# Mutating a minibinder against acyl carrier protein phosphodiesterase

The starting design is a 71-residue minibinder that rests its first and third helices against acyl carrier protein phosphodiesterase from *Serratia proteamaculans*. All structures and binding effects described here are computed, not measured.

Target sequence: MNYLAHLHLASLAESSLLGNLLADFVRGNPAGEYNPAVVAGIMMHRRVDVLTDNLPQVRACRAYFSEEHRRVAPITLDVVWDHFLARHWQQLEPSLSLPGFTQQAQSQILPHLPLTPPRFQNLNGYIWPERWLERYAELPFIGNVLAGMASRRPRLAALAGSFADVERNYHQLETQFWQFYPQMMQQAKDKQL

Starting design: MYTLEEKVDAYFRAKDAFFDAMDTGDPDNEELDKLYDEFLDVGFDEDDFISLFFRVYRFFPGDGSFLFFFF

In silico complex, binder last:
């Protein structure tokens, strides 16, 4: 799962949006570093990551990637799930637009930035003004994201090539998203994440 | 059988060790070997451990660009 899915599931669970977005920038036990609601949000993010990676439907998707891309496939899939969430947002959340949701998330997070790590503050300087979470609905933007990652790090070069696997298996990946994500939404609403 | 909490603990202890190694450039190989064994014990496999390394690797360094920071 990437930024959009973590924020979406957090909102359904009435968990901290700050904690769920911040989690990748916090190491170890967050208790005592942040208020209890933010700590609970960090821990929810961590559970969602492990639960998603262990889902049979998600693990089966690694087979859609060529052997040379398979070890980075979980990174590509994180982006792909946010793509399908953004693309199908109106069907999944008919009462709130994606721009409306991202604007609400931004308003809850930005006032608390001074208390967060510098790398997290830097992220928030890009994701909201450049509308990243809305642009996830555009498949070419996903390709650009993967290419950008690949260009920065030699060991991530396979991410650029993995976009071809996404394009070739687009319908199958979309089918798998529909097999698991509504169940994740219901678990979030039931406070089981 | 391991609980979700035990799986999360093993997973994020390994993730934190990768972060520390990347920050310092000096991996603690004994600690990583121990964490690898614990990671496998909770039901993950070797490919999961390698993928976890790449998930950490994407954060180093890479300030500022929306392309870099999506990962």
């Amino acid at each position: 799962m990437n930024y959009l899915a973590h924020l979406h599931l957090a909102s359904l669970a009435e968990s901290s949006l700050l904690g769920n977005l911040l989690a990748d920038f916090v190491r170890g036990n967050p208790a005592g570093e942040y208020n209890p609601a933010v700590v609970a949000g960090i821990m929810m993010h961590r559970r969602v990551d492990v639960l998603t990676d262990n889902l049979p439907q998600v693990r089966a998707c690694r087979a859609y990637f060529s052997e040379e891309h398979r070890r980075v496939a979980p990174i590509t899939l994180d982006v792909v799930w946010d793509h399908f969430l953004a693309r199908h947002w109106q069907q999944l959340e008919p009462s709130l637009s994606l721009p409306g949701f991202t604007q609400q998330a931004q308003s809850q997070i930005l006032p608390h930035l001074p208390l967060t790590p510098p790398r997290f503050q830097n992220l928030n300087g890009y994701i909201w003004p450049e509308r990243w979470l809305e642009r996830y609905a555009e498949l070419p933007f996903i390709g650009n994201v993967l290419a950008g990652m690949a260009s920065r790090r030699p060991r991530l070069a396979a991410l650029a090539g993995s976009f071809a696997d996404v394009e070739r298996n687009y319908h199958q990946l979309e089918t798998q998203f529909w097999q698991f994500y509504p169940q994740m939404m219901q678990q979030a609403k039931d406070k089981q994440l | 059988m391991y609980t979700l909490e035990e799986k999360v603990d093993a997973y994020f202890r390994a993730k934190d060790a990768f972060f520390d190694a990347m920050d310092t450039g000096d991996p603690d190989n004994e600690e990583l070997d121990k964490l690898y064994d614990e990671f496998l014990d909770v039901g993950f496999d070797e490919d999961d451990f390698i993928s976890l390394f790449f998930r950490v690797y994407r954060f180093f360094p890479g300030d500022g660009s929306f392309l870099f920071f999506f990962f």

On helix 1, binder Leu4, Val8, Tyr11 and Phe12 cover target Arg46, Arg47, Val50 and Leu51, while charged side chains pair with target Asp24 and Arg27. On helix 3, binder Asp48 pairs with target Arg59 and Arg62, and binder Arg55 with target Asp53 and Asp78. Mutated residues always belong to the binder.

## Candidate 1

Problem: Tyrosine goes in place of Leu4, glutamate in place of Phe68 and tyrosine in place of Phe69. Leu4 touches target Arg47 and Leu51; in the tail, Phe68 touches target Arg152 and Phe69 has no steady partner. Does the binder stick better?

Solution: No, predicted binding worsens. Tyr4 adds hydrogen bonds, Glu68 pairs with target Arg119 and Arg153, and Tyr69 reaches target Tyr126 and Trp132. Packing lost elsewhere may outweigh these gains.

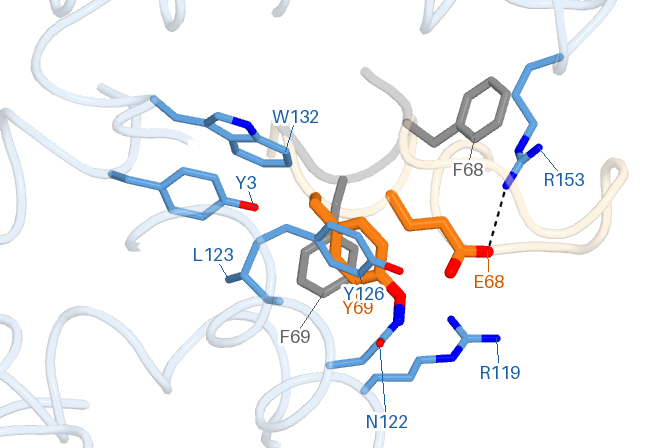
Glutamate in place of Phe68 and tyrosine in place of Phe69 (old gray, new orange), with target Arg119, Tyr126, Trp132 and Arg153 (blue). Here and below, any dashes link polar atoms that lie close in one sampled model; the description keeps to bonds found in a majority of the models.

## Candidate 2

Problem: This candidate has arginine in place of Phe19, tyrosine in place of Phe54 and phenylalanine in place of Leu67. Phe19 lies against target Arg27, Phe54 against target Val72, Arg155 and Leu156, and Leu67 makes no lasting contact. Does it hold on as well as before?

Solution: Yes, and it is predicted to hold better, becoming the running best. Arg19 gains a salt bridge and a backbone hydrogen bond with target Asp24, which may outweigh repulsion from target Arg27. The other two add no contacts, though no mutation is tested alone.

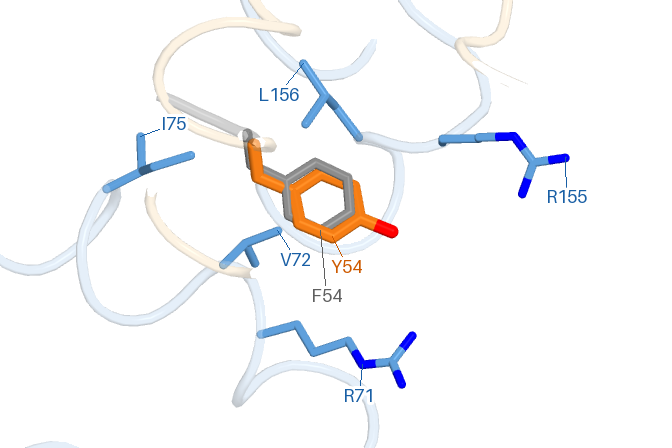
Tyrosine in place of Phe54, with target Val72, Arg155 and Leu156.

## Candidate 3

Problem: Consider tyrosine in place of Phe12, phenylalanine in place of Arg19, glutamate in place of Asp20 and leucine in place of Phe71. Phe12 touches target Arg46, Arg19 and Asp20 pair with target Asp24 and Arg27 respectively, and Phe71 is unengaged. Would this variant be preferred?

Solution: No, the running best is predicted to bind better. Tyr12 hydrogen-bonds to target Asp49, Glu20 keeps its pairing and Leu71 reaches target Trp132 and Val145. Phe19 cannot pair with target Asp24, which may contribute.

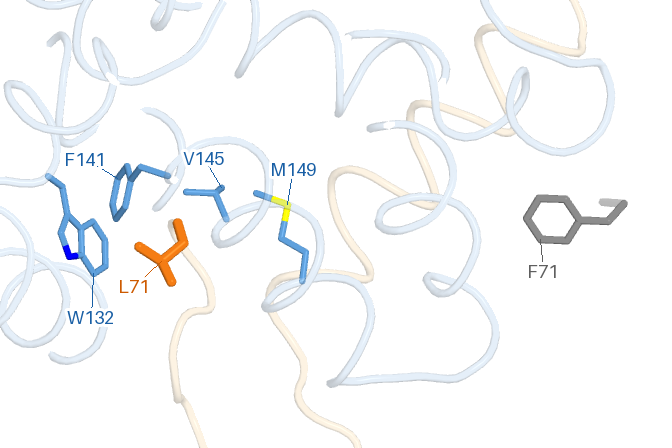
Leucine in place of Phe71 near target Trp132 and Val145, with the old binder laid onto the new pose.

## Candidate 4

Problem: Helix 3 receives glutamate in place of Asp47, lysine in place of Arg55 and leucine in place of Phe59. Asp47 lacks a partner, Arg55 bridges target Asp53 and Asp78, and Phe59 grazes target Arg119 and Arg153. Should binding be worse?

Solution: Yes, it is predicted to be worse. Glu47 and Leu59 make little or no contact. Lys55 keeps both salt bridges but loses a hydrogen bond to the backbone of target Pro74. The contacts leave the cause uncertain.

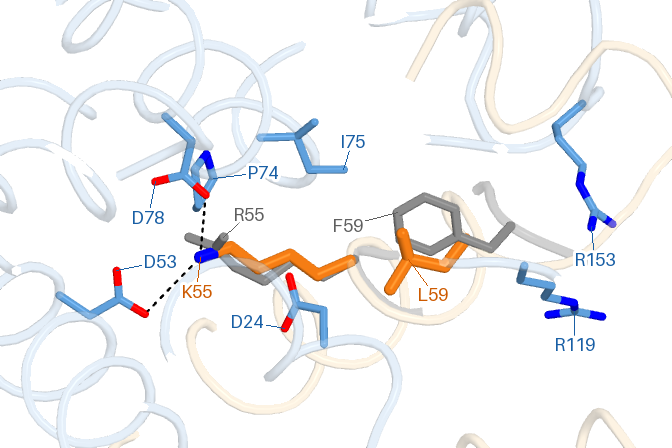
Lysine in place of Arg55 and leucine in place of Phe59, with target Asp24, Asp53, Pro74 and Asp78.

## Candidate 5

Problem: Take tyrosine in place of Phe12, glycine in place of Pro61 and lysine in place of Phe66. Phe12 rests on target Arg46; in the tail, Pro61 brushes target Arg153 and Phe66 is unengaged. A colleague expects poorer binding. Do the predictions agree?

Solution: No, computed binding is comparable. Tyr12, Gly61 and Lys66 hydrogen-bond to target Asp49, Arg153 and Arg119 respectively, but binder Arg19 and Asp23 lose salt bridges, perhaps cancelling the gain.

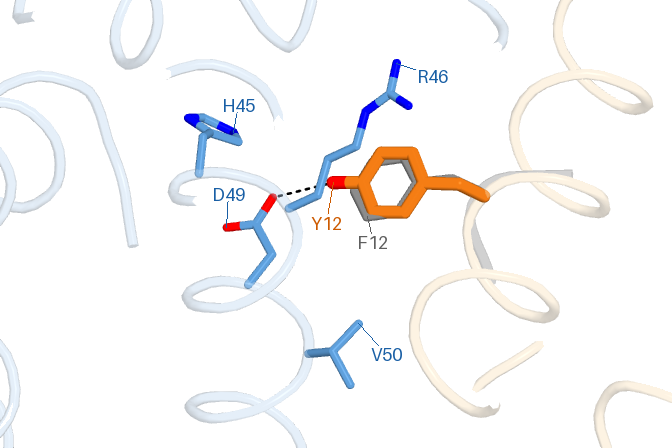
Tyrosine in place of Phe12, with target Arg46 and Asp49.

## Candidate 6

Problem: Threonine in place of Asp45 joins lysine in place of Arg55 and leucine in place of Phe59. Loop residue Asp45 pairs with target Arg59, Arg55 with target Asp53 and Asp78, and Phe59 makes only glancing contact. Does the binder stick better?

Solution: No, predicted binding stays roughly where it was. Thr45 gives up a salt bridge, Lys55 keeps both of its own, and the Leu59 backbone hydrogen-bonds to target Arg119, possibly compensating.

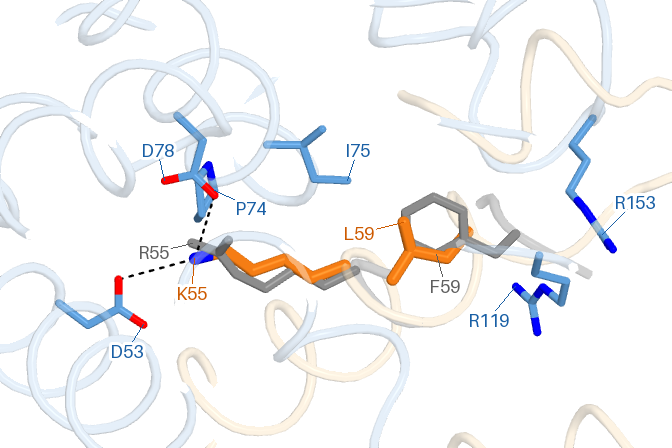
Lysine in place of Arg55 and leucine in place of Phe59, with target Asp53, Asp78 and Arg119.

## Candidate 7

Problem: This candidate has tyrosine in place of Phe12, lysine in place of Asp33 on helix 2 and glutamate in place of Ser65 in the tail. Only Phe12 has a steady partner, target Arg46. Does it hold on as well?

Solution: Yes, slightly better by prediction, and it becomes the running best. Tyr12 keeps its packing while its hydroxyl reaches target Asp49; Lys33 is unengaged and Glu65 skims target Arg155. The hydrogen bond may help, but it also forms in candidates 3 and 5 without an overall gain.

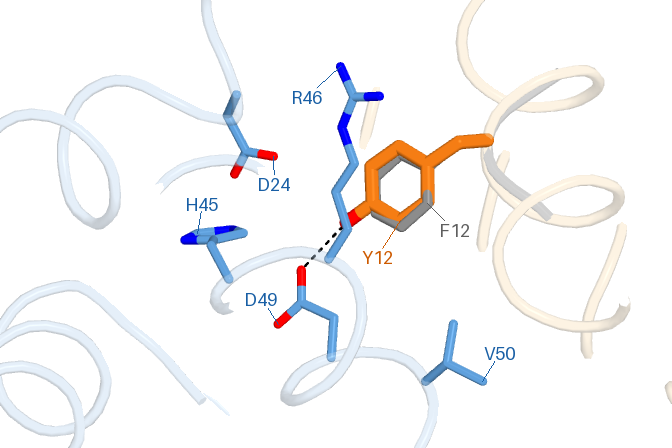
Tyrosine in place of Phe12, with target Arg46, Asp49 and Val50.

## Candidate 8

Problem: Consider valine in place of Ile50, lysine in place of Arg55 and glycine in place of Pro61. Ile50 leans on target Arg71, Arg55 bridges target Asp53 and Asp78, and Pro61 brushes target Arg153. Would this variant be preferred?

Solution: No, neither design is predicted to bind better. Val50 keeps the packing, Lys55 the salt bridges, and the Gly61 backbone bonds to target Arg153. Binder Arg19 lets go of target Asp24, so the changes may balance.

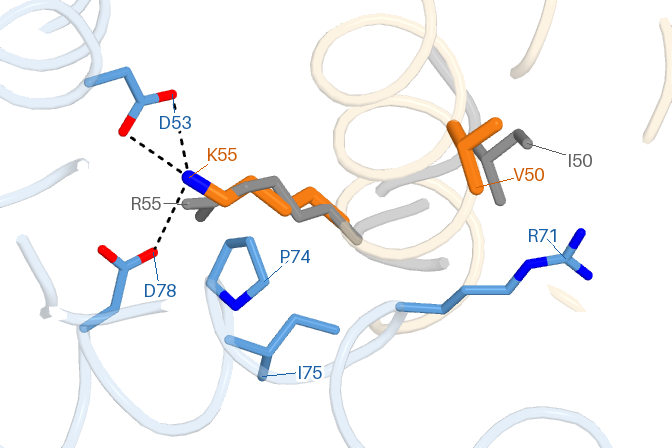
Lysine in place of Arg55 and valine in place of Ile50, with target Asp53, Arg71 and Asp78.

## Candidate 9

Problem: Glutamate in place of Asp47 accompanies valine in place of Ile50 and glycine in place of Pro61. Asp47 grazes target Arg71, Ile50 rests on it, and Pro61 brushes target Arg153. Should binding be worse?

Solution: No, it is expected to be about the same. Glu47, with its longer reach, pairs with target Arg62, and Gly61 again bonds to target Arg153. Hydrogen bonds lost by binder Tyr11 and Tyr12 may offset this.

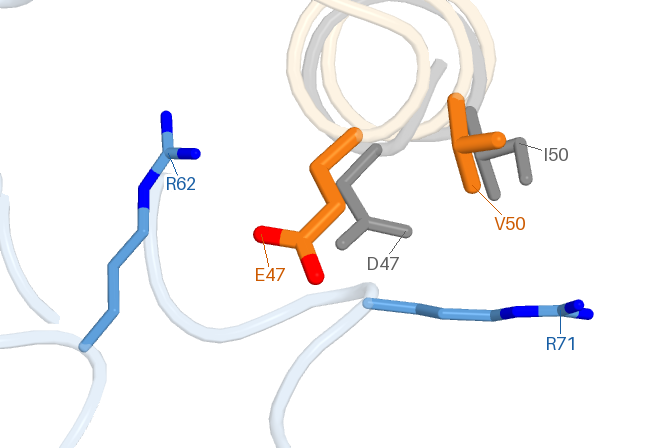
Valine in place of Ile50 and glutamate in place of Asp47, with target Arg62 and Arg71.

## Candidate 10

Problem: Take phenylalanine in place of Leu4, histidine in place of Lys15 and leucine in place of Phe59. Leu4 covers target Arg47, Val50 and Leu51, Lys15 pairs with target Asp24, and Phe59 skims target Arg119. Is binding poorer, as a colleague suspects?

Solution: No, modelled binding is comparable. Phe4 covers the same patch. His15, probably neutral, loses the salt bridge, while Leu59 engages target Asp24 and Arg119, perhaps making up the difference.

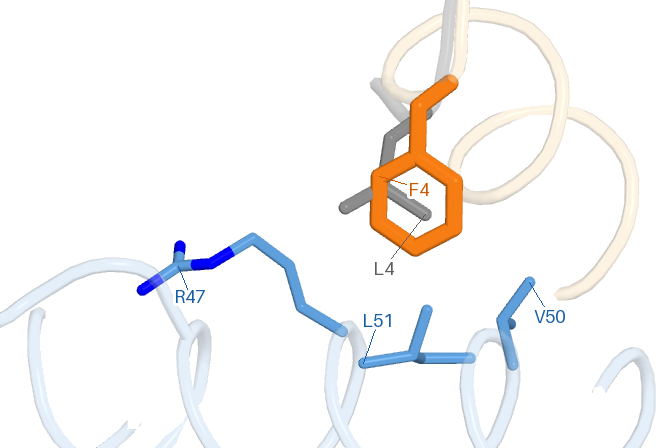
Phenylalanine in place of Leu4, with target Arg47, Val50 and Leu51.

## Candidate 11

Problem: The mutations are leucine in place of Asp48, tyrosine in place of Ile50, leucine in place of Tyr57 and glutamine in place of the unengaged Phe71. Asp48 pairs with target Arg59 and Arg62, Ile50 touches target Arg71, and Tyr57 covers target Arg153, Arg155 and Leu156. Does the binder stick better?

Solution: No, predicted binding changes little. The pose shifts: Leu48 meets target Asp53 and Pro74, Leu57 retains only target Leu156, and Gln71 hydrogen-bonds to target Arg71 and Arg155. The new contacts may replace the lost salt bridges.

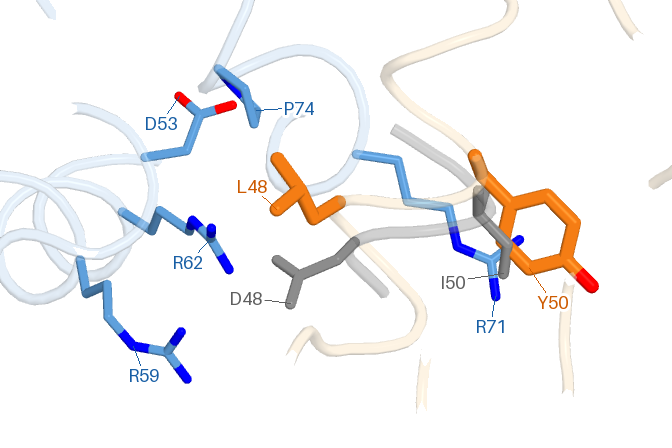
Leucine in place of Asp48 and tyrosine in place of Ile50, with target Arg59, Arg62, Arg71 and Pro74.

## Candidate 12

Problem: This candidate has phenylalanine in place of Arg19, valine in place of Asp26, threonine in place of Val56 and serine in place of Glu65. Arg19 engages target Asp24 and Arg27, Glu65 skims target Arg155, and the others lack partners. Does it hold on as well?

Solution: Yes, just as well in the prediction. Phe19 keeps only target Arg27, while Ser65 hydrogen-bonds to target Arg155. The Arg19 salt bridge therefore seems dispensable here.

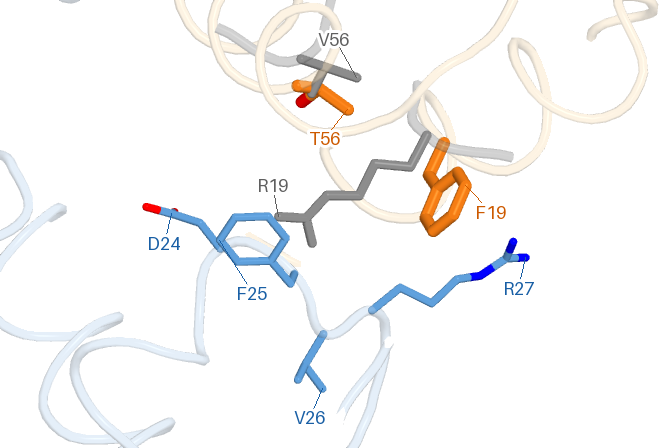
Phenylalanine in place of Arg19 and threonine in place of Val56, with target Asp24 and Arg27.

## Candidate 13

Problem: Consider lysine in place of Arg55, threonine in place of Val56, leucine in place of Phe59 and glycine in place of Pro61. Arg55 bridges target Asp53 and Asp78, Val56 is unengaged, and Phe59 and Pro61 graze target Arg119 and Arg153 respectively. Would this variant be preferred?

Solution: Yes, it is predicted to bind slightly better and becomes the running best. Lys55 keeps both bridges, Leu59 meets target Asp24, and the Leu59 and Gly61 backbones bond to target Arg119 and Arg153. Each mutation appears earlier without an overall gain, so the combination may be what matters.

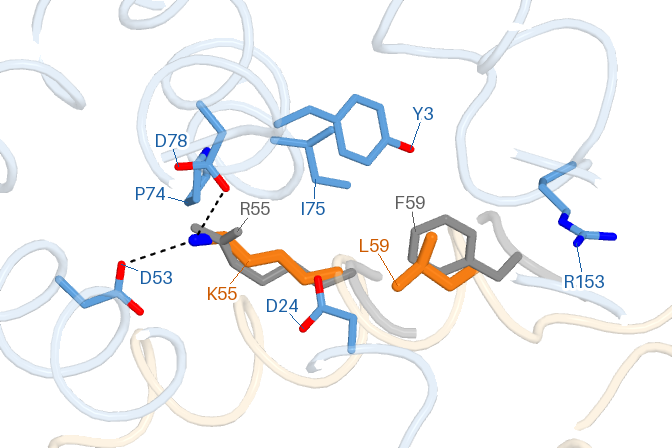
Lysine in place of Arg55 and leucine in place of Phe59, with target Asp24, Asp53 and Asp78.

## Candidate 14

Problem: Take glutamine in place of Tyr12, aspartate in place of both Lys15 and Arg19, and arginine in place of Lys55. Tyr12 contacts target Arg46 and Asp49, Lys15 target Asp24, Arg19 target Phe25 and Arg27, and Lys55 target Asp53 and Asp78. Should binding be worse?

Solution: Yes, predicted binding is worse. Arg55 keeps the bridges and Asp19 still touches target Arg27, but Gln12 loses target Asp49 and Asp15 disengages. Two new acids near target Asp24 are plausibly repelled.

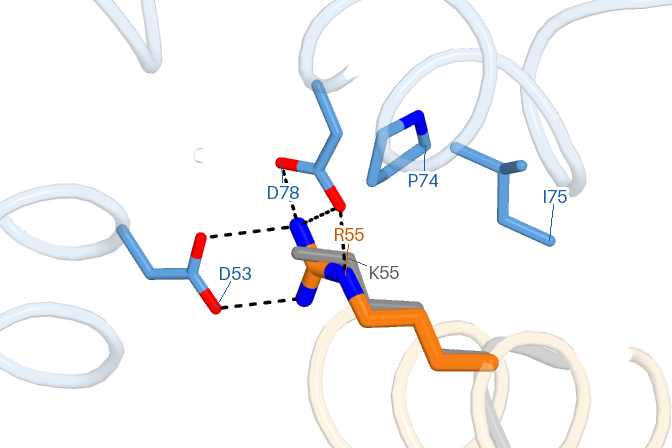
Arginine in place of Lys55, with target Asp53, Pro74, Ile75 and Asp78.

## Candidate 15

Problem: The mutations are threonine in place of Asp45, alanine in place of Ser51, serine in place of the unengaged Glu65 and lysine in place of Phe66. Asp45 pairs with target Arg59, Ser51 touches target Pro74, and the Phe66 backbone bonds to target Arg155. Is binding poorer, as a colleague thinks?

Solution: No, computed binding is comparable. Ala51 still fits against target Pro74. Thr45 and Lys66 lose their predecessors' bonds, perhaps offset by added packing from binder Tyr54 and Lys55.

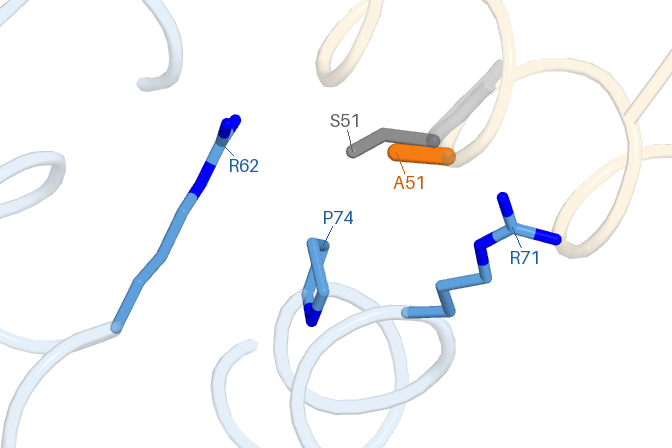
Alanine in place of Ser51, with target Arg62, Arg71 and Pro74.

## Candidate 16

Problem: Leucine goes in place of Arg19, glutamine in place of Tyr54 and aspartate in place of Tyr57. Arg19 contacts target Phe25 and Arg27, Tyr54 target Arg71, and Tyr57 target Arg153, Arg155 and Leu156. Does the binder stick better?

Solution: No, predicted binding worsens. Leu19 keeps target Arg27, Gln54 touches target Leu156 and Asp57 pairs with target Arg155. That salt bridge may be a poor substitute for two aromatic rings lying against arginines.

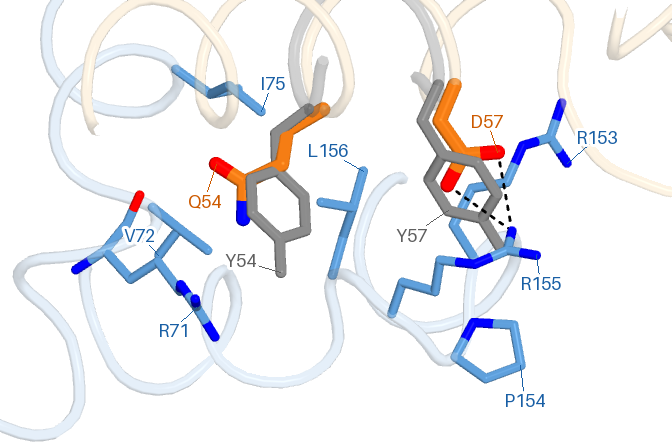
Aspartate in place of Tyr57 and glutamine in place of Tyr54, with target Arg71, Arg153, Arg155 and Leu156.

## What this target wants

The overall best is candidate 13, which also carries the mutations of candidates 2 and 7. It is predicted to bind far better than the start, with a confidently modelled interface.

Final design: MYTLEEKVDAYYRAKDAFRDAMDTGDPDNEELKKLYDEFLDVGFDEDDFISLFYKTYRLFGGDGEFFFFFF

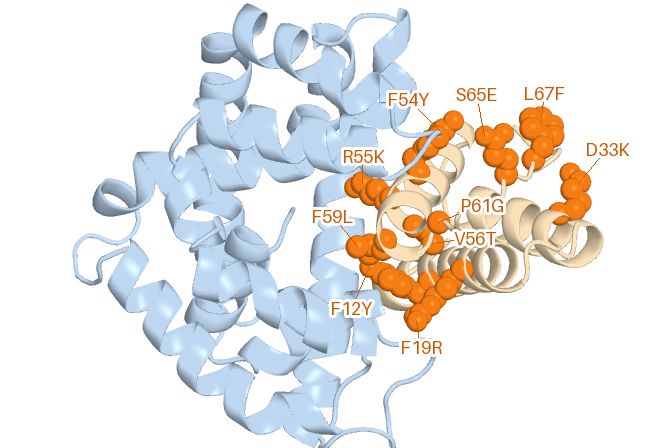
The final complex, with the target pale blue, the binder pale orange and side chains that differ from the start as orange spheres.

Because mutations come in groups, preferences at single positions are inferences. On binder helix 1, the predictions favor nonpolar Leu4 and Val8 around target Val50, with Tyr11 and Tyr12 offering hydroxyls to target Asp53 and Asp49. They favor basic side chains at binder positions 15 and 19, near target Asp24, and an acid at 20 facing target Arg27.

Around helix 3, the favored design sets a positive charge at binder position 55 between target Asp53 and Asp78, and aromatic rings at 54 and 57 against target Arg71, Arg153 and Arg155. Binder Leu59 and Gly61 supply backbone hydrogen bonds. Acids at binder positions 45 and 48 complement target Arg59 and Arg62, though each appears replaceable.

The predictions argue against making binder positions 15 and 19 both acidic, against removing both rings at 54 and 57, and against assuming that extra tail contacts mean tighter binding.